# Nanobody variants against a Gordonia phosphodiesterase

The target was a phosphodiesterase from Gordonia: MPATSTSSLVEKTFATVAGLRHGRAVHRHGLVCAGDATIEAEQLPLASGPTVVRISKGLGTPAGLPDLVGVALRLPTGDTDAVGEPRHWDLLLSGPVRRIGVVDVPTPTATWNDLEVSTISPFAWNGEHWTVSARLLAPHVLGGLDLASLADALQAGGGLSLEARQTDHRTPLGFVDLTRVGVDPDVAFDPVDTMPSGVEQVPAWLGSLRRNAYRGSRRGRPAPPTSRSA

The starting nanobody, numbered sequentially along its chain, was: QVQLVETGGGSVQAGDSLTLSCAASERISGIPAGGWYRQVPGKEREPVAALNRRRGKTNYADSVEGRFTISRDNAKNTMYLRMSSLKPEDTAVYYCAAFSRTGGGQWQMYWGQGTQVTVSS

The predicted pose of the binder on its target:
Amino acid sequence: MPATSTSSLVEKTFATVAGLRHGRAVHRHGLVCAGDATIEAEQLPLASGPTVVRISKGLGTPAGLPDLVGVALRLPTGDTDAVGEPRHWDLLLSGPVRRIGVVDVPTPTATWNDLEVSTISPFAWNGEHWTVSARLLAPHVLGGLDLASLADALQAGGGLSLEARQTDHRTPLGFVDLTRVGVDPDVAFDPVDTMPSGVEQVPAWLGSLRRNAYRGSRRGRPAPPTSRSA
Amino acid sequence: QVQLVETGGGSVQAGDSLTLSCAASERISGIPAGGWYRQVPGKEREPVAALNRRRGKTNYADSVEGRFTISRDNAKNTMYLRMSSLKPEDTAVYYCAAFSRTGGGQWQMYWGQGTQVTVSS
Repeated sequence: MPATSTSSLVEKTFATVAGLRHGRAVHRHGLVCAGDATIEAEQLPLASGPTVVRISKGLGTPAGLPDLVGVALRLPTGDTDAVGEPRHWDLLLSGPVRRIGVVDVPTPTATWNDLEVSTISPFAWNGEHWTVSARLLAPHVLGGLDLASLADALQAGGGLSLEARQTDHRTPLGFVDLTRVGVDPDVAFDPVDTMPSGVEQVPAWLGSLRRNAYRGSRRGRPAPPTSRSA
Repeated sequence: QVQLVETGGGSVQAGDSLTLSCAASERISGIPAGGWYRQVPGKEREPVAALNRRRGKTNYADSVEGRFTISRDNAKNTMYLRMSSLKPEDTAVYYCAAFSRTGGGQWQMYWGQGTQVTVSS
């Protein structure tokens, strides 16, 4: 029991982590969904169209313990690249957040219910500073902050209500309808290289720091660093 | 628009059983999801039981697991909560909720007006 049990627990933990890639589409640290975005506002360079969302736990704590939540959100921009493929902007949001004055403050939670996430730091676009927030619209999840329980609830339907926020001004941005739950987990998100032309991270030094870090980490097959950094 | 009406509340003794009904004015969307919540005065509303789209998939709060059963009758467009082995701690206003969307819009949680359940020791 003493030394042998401790070593066995460590080995079981490692095997569990290694095995997640061979099982369900729901990863230990993330749930990927496909959906459709309906964007009704023109305040940001975003458009309606197909979208992909990854919902994940920040620290990877067991389901009964509090954790932060990350949401990677791929939104169409309405643009196309040189070969005619649609462009998108990958947004990384974290939460849950509480709004205190004009600042979104992330705090750990033990539940998916009433989840709101935010980009936290603003972006500059057309001379204005914005954050993007999303509120999870889902049947309430019983059983704590468990990704499998969330996936089960979302089978009945779900979405994200999106807002653009500035100082005390809130503007409905649109919504995402999550149409397929637990899809291909290999989706990579790139919040740096997908940022539309004319959008800047505020403060500017943070944008430069994030750009350099993401470029340095994107060798080989991309994996989103995103659920814990968002 | 979905209208939800709860019935079947009342006063009972500890150990008794009670069944709540929630009738919807129109079919709860093509994605049948719903649940029951309860609220004790001065406290926040808490989820009690949920029914989702997966066949036979139900979820319960730890405090009621094994004692409460949620079910649905699609033909009657009605959701039920069968409560057995009731305890004084189960005293609350019970609300049914349906998760649905309207006209290609956003998903929403629709709520009933609530029905009182009182369990005496």

All structures and binding outcomes here were computed rather than measured.

## Gly105Val and Trp107His

Together, Gly105Val and Trp107His were predicted to destabilize the complex greatly. In the starting design's CDR3, Trp107 lay against target Gly157 and Gly158, hydrogen-bonding to the Gly158 backbone and to Asp177, while Gly105 grazed target Phe175. The mutant could not be placed reliably. Histidine may have been too small to replace tryptophan, although valine could also have interfered. The start remained the incumbent.

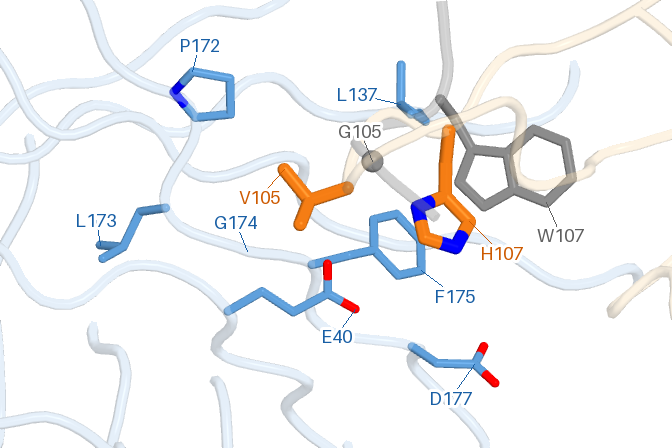
Trp107His and Gly105Val near target Phe175 and Asp177, with old side chains gray, new ones orange and target residues blue. Each close-up shows one of several predicted models, with close polar atoms joined by dashes; the text counts only contacts that most of the models share.

## Gly104Val and Gly105Trp

The binder bearing Gly104Val and Gly105Trp was expected to stick far worse than the incumbent. Both CDR3 glycines had only brushed target Phe175, and no dependable pose emerged without them. Glycine permits tight turns, so two bulky replacements may have distorted or crowded the loop.

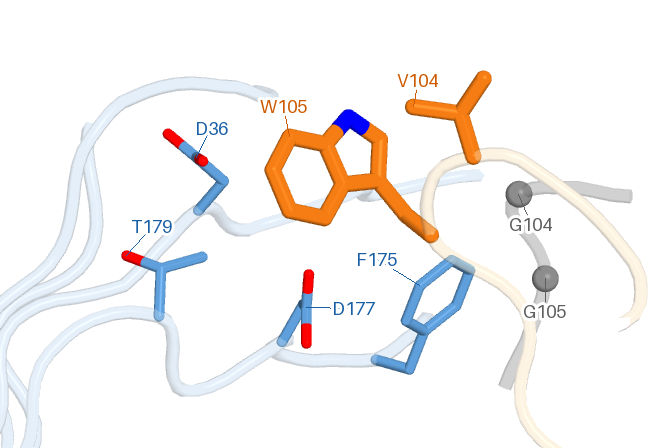
Gly104Val and Gly105Trp, laid onto the earlier pose near target Phe175 and Asp177.

## Asn52His and Arg101Tyr

The modelled complex with Asn52His and Arg101Tyr was much less tight than the incumbent's. Asn52 in CDR2 had skimmed target Asp152, Ala153 and Ala156, while Arg101 in CDR3 formed a salt bridge with target Asp177. Tyrosine could not supply that charge, a plausible cost, but the mutant's placement was too uncertain to interpret.

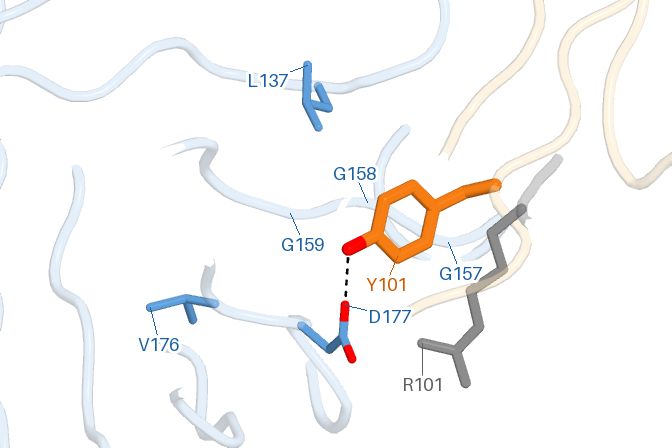
Arg101Tyr near target Asp177 and Gly158.

## Arg53Asn and Thr102Pro

Arg53Asn with Thr102Pro stabilized the predicted complex greatly, and this mutant became the incumbent. Arg53 in CDR2 had rested on target Ala156, whereas Asn53 made no lasting contact, nor did either residue at CDR3 position 102. Elsewhere, binder Pro32 settled onto target Ala156, Arg54 moved there from target Gln155, and binder Arg55 took up Gln155. The benefit was probably indirect, perhaps through reseating CDR2 or stiffening CDR3.

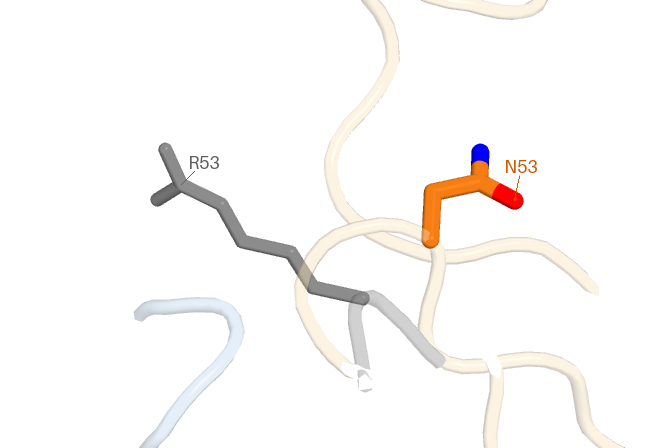
Arg53Asn, with the old binder laid onto the new pose and no target residue close enough to draw.

## Arg54Leu and Phe99Leu

With Arg54Leu and Phe99Leu, the binder was predicted to adhere far worse than the incumbent. Leu54 preserved the CDR2 contact with target Ala156. In CDR3, Leu99 still met target Leu137, Ala138 and Pro139 but lost phenylalanine's reach to Gly157 and Gly158, suggesting that spanning this patch required the broad ring.

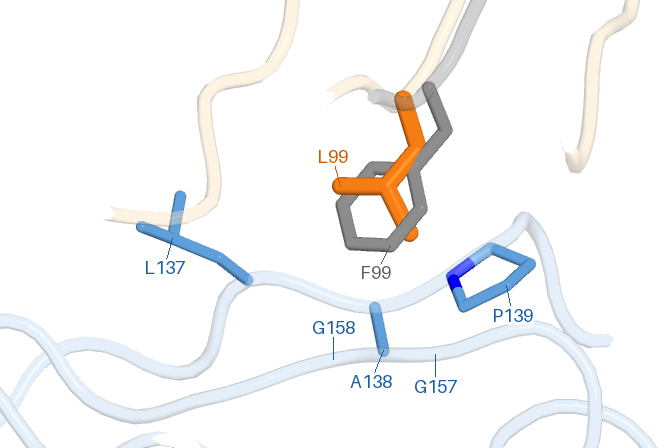
Phe99Leu beside target Leu137, Pro139 and Gly157.

## Arg54Gln and Phe99Tyr

The Arg54Gln and Phe99Tyr mutant was computed to bind much less tightly than the incumbent. It had no trustworthy pose. Binder Phe99 had occupied the largely nonpolar patch around target Pro139, where tyrosine's hydroxyl might have lacked room or a partner. Replacing Arg54, which leaned on target Ala156, may also have contributed.

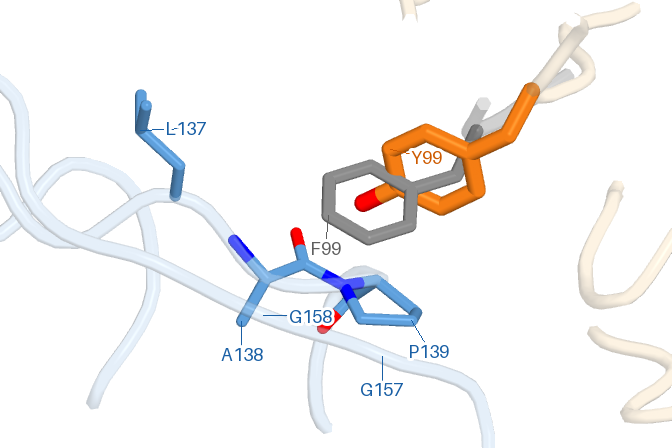
Phe99Tyr, laid onto the earlier pose by target Leu137, Pro139 and Gly157.

## Lys57Arg and Phe99Ser

Lys57Arg and Phe99Ser strongly destabilized the modelled complex, leaving its geometry unresolved. Arginine retained the charge with which CDR2 Lys57 had paired with target Asp152, whereas serine removed the ring covering target Leu137 through Pro139. Losing the ring seemed the likelier cause, though neither mutation was tested alone.

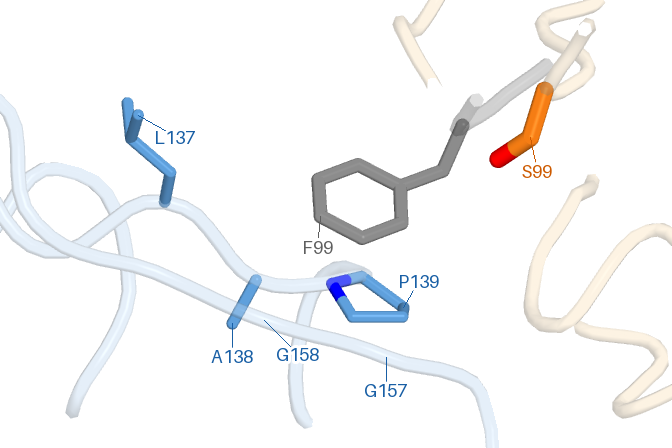
Phe99Ser, laid onto the earlier pose by target Leu137, Ala138 and Pro139.

## Ala33Phe and Arg54Tyr

The binder carrying Ala33Phe and Arg54Tyr was expected to stick worse than the incumbent. Phe33 in CDR1 touched target Pro139 as alanine had, and Tyr54 lay on target Gln155 instead of Ala156. Binder Arg55 lost Gln155, and binder Gln106 lost its hydrogen bond to target Ser161. The added rings apparently displaced existing contacts.

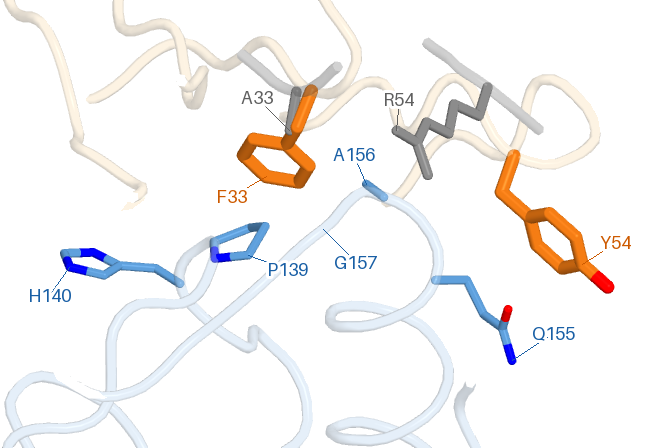
Ala33Phe and Arg54Tyr near target Pro139, Gln155 and Ala156.

## Gln106Pro and Met109Thr

The Gln106Pro and Met109Thr mutant was predicted to bind about as tightly as the incumbent, which was retained. In CDR3, Pro106 kept contact with target Phe175 but gave up Leu137 and the hydrogen bond to Ser161. Met109 had pressed on target His140, while threonine merely grazed target Ala138. The lost contacts thus appeared dispensable, unless proline's rigidity offset their loss.

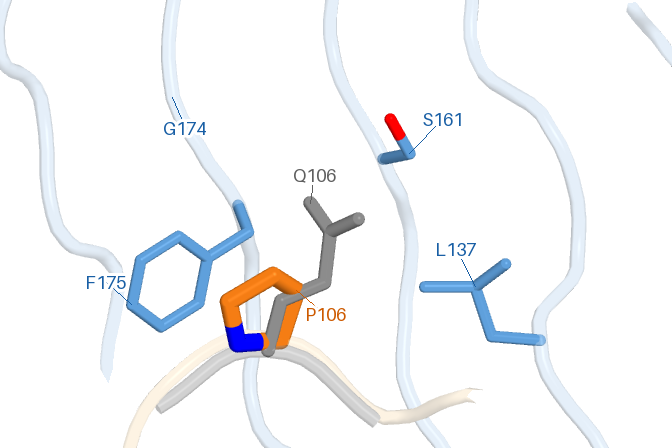
Gln106Pro beside target Leu137, Ser161 and Phe175.

## Gly30Ser and Arg55Thr

Gly30Ser and Arg55Thr stabilized the computed complex, and both were carried forward. Position 30 in CDR1 had no steady target contact before or after. Arg55 in CDR2 had formed a salt bridge with target Asp152 and rested on Gln155, and threonine did neither. The contacts did not explain this gain.

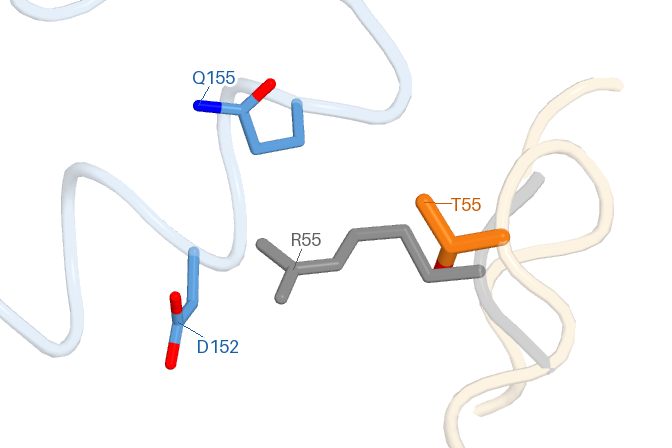
Arg55Thr near target Asp152 and Gln155.

## Asn52Asp and Arg101Thr

With Asn52Asp and Arg101Thr, the binder was modelled as sticking worse than the incumbent. Asp52 stayed against target Ala156, but Thr101 lost the salt bridge to target Asp177. Binder Arg54 also released Ala156, and target His140 exchanged contact with binder Trp111 for Ala50. Adding an acid and removing a base probably suited this aspartate-bearing surface poorly.

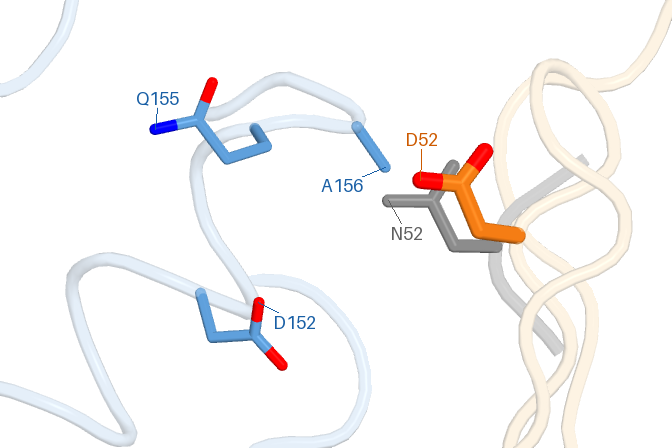
Asn52Asp beside target Asp152, Gln155 and Ala156.

## Trp107Thr and Met109Val

The predicted complex with Trp107Thr and Met109Val was far looser than the incumbent's, with no reliable pose. Threonine was presumably too short to cover target Gly157 and Gly158 and reach Asp177. Because binder Met109, which touched target His140, had been replaced earlier without evident cost, suspicion fell mainly on losing tryptophan.

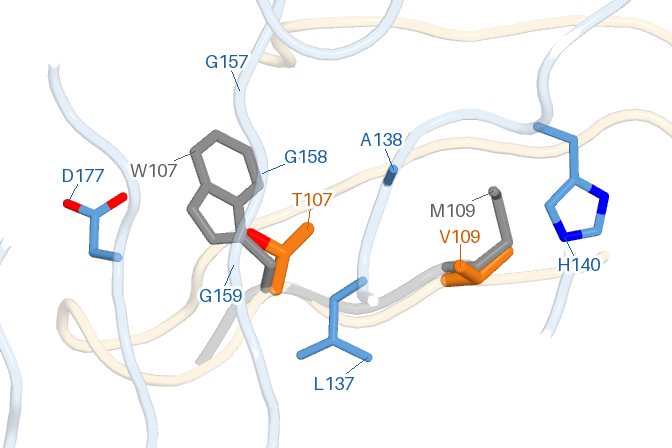
Trp107Thr and Met109Val, laid onto the earlier pose near target His140, Gly158 and Asp177.

## Ala50Ile and Gly105Pro

Ala50Ile and Gly105Pro were predicted to stabilize the complex, making this mutant the incumbent. Glancing contacts became firm ones: Ile50 in CDR2 nestled against target Leu142, and Pro105 in CDR3 against target Phe175. Larger nonpolar side chains plausibly filled gaps beside these hydrophobic residues. Among other shifts, binder Asn52 gained a hydrogen bond to the target's Asp152 backbone, while binder Arg54 lost one to its Ala156 backbone.

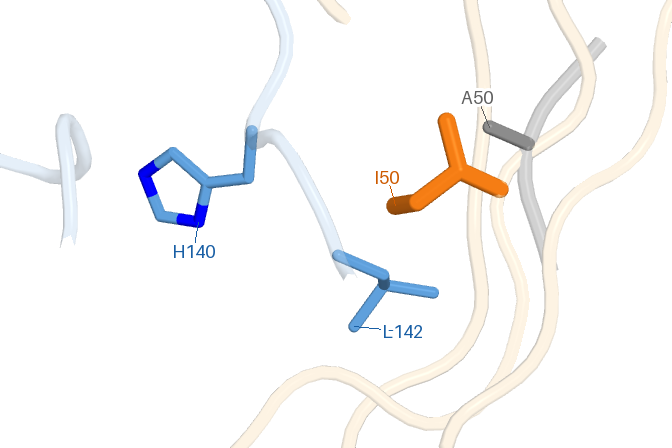
Ala50Ile beside target His140 and Leu142.

## Ala33Leu and Trp107Phe

The binder bearing Ala33Leu and Trp107Phe was expected to adhere far worse than the incumbent, and could not be positioned with confidence. Phenylalanine remained aromatic but lacked the indole NH, a likely participant in Trp107's hydrogen bonding to the target. Leucine may also have crowded target Pro139, where alanine had fitted.

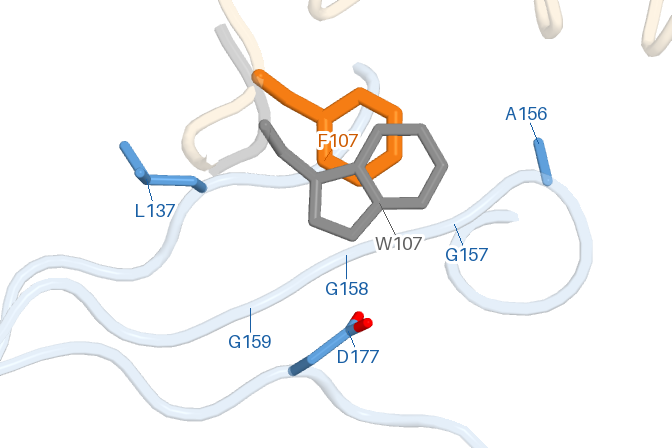
Trp107Phe near target Gly157, Gly158 and Asp177.

## Ala33Leu and Ile50Met

The Ala33Leu and Ile50Met mutant was computed to bind much less tightly than the incumbent. Leu33 reached target Ala156 as well as Pro139, but Met50 only skimmed target His140 and Leu142. Binder Asn52, Thr55 and Asn59 lost their respective contacts with target Asp152, Gln155 and Leu142. Either bulk at position 33 or methionine's different shape might have unseated CDR2.

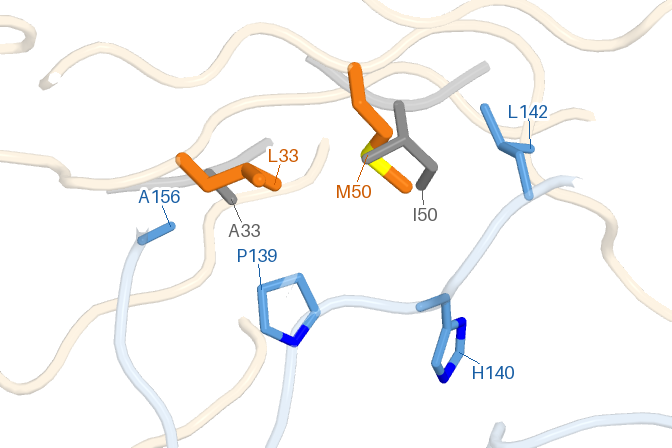
Ala33Leu and Ile50Met near target Pro139, Leu142 and Ala156.

## The best design and the target's preferences

The best design carried Gly30Ser, Ala50Ile, Arg53Asn, Arg55Thr, Thr102Pro and Gly105Pro. Its interface was modelled confidently, and its predicted binding far exceeded the start's.

Its sequence was: QVQLVETGGGSVQAGDSLTLSCAASERISSIPAGGWYRQVPGKEREPVAILNNRTGKTNYADSVEGRFTISRDNAKNTMYLRMSSLKPEDTAVYYCAAFSRPGGPQWQMYWGQGTQVTVSS

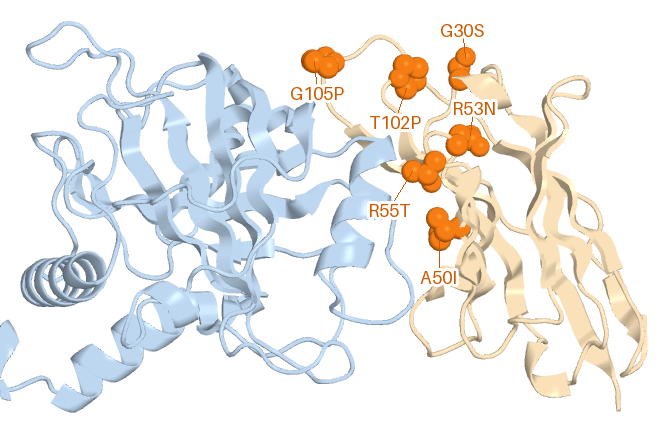
The final complex, with the target pale blue, the binder pale orange and side chains differing from the start as orange spheres.

Mutations always came in pairs, so individual preferences remained inferences. In CDR3, the predictions favored Phe99 across target Leu137 through Pro139, Trp107 over target Gly157 and Gly158, and positive Arg101 facing target Asp177. Nonpolar Ile50 and Pro105 suited target Leu142 and Phe175. The best design also retained Lys57 opposite target Asp152 and the untested framework residues Tyr37 and Pro47 on target His140 and Leu142.

The predictions favored designs with smaller, neutral residues at binder positions 53 and 55, and tolerated Pro106 with Thr109. They disfavored every pair that replaced Phe99, Trp107, Arg101 or Arg54, enlarged Ala33, or put bulky side chains at both 104 and 105.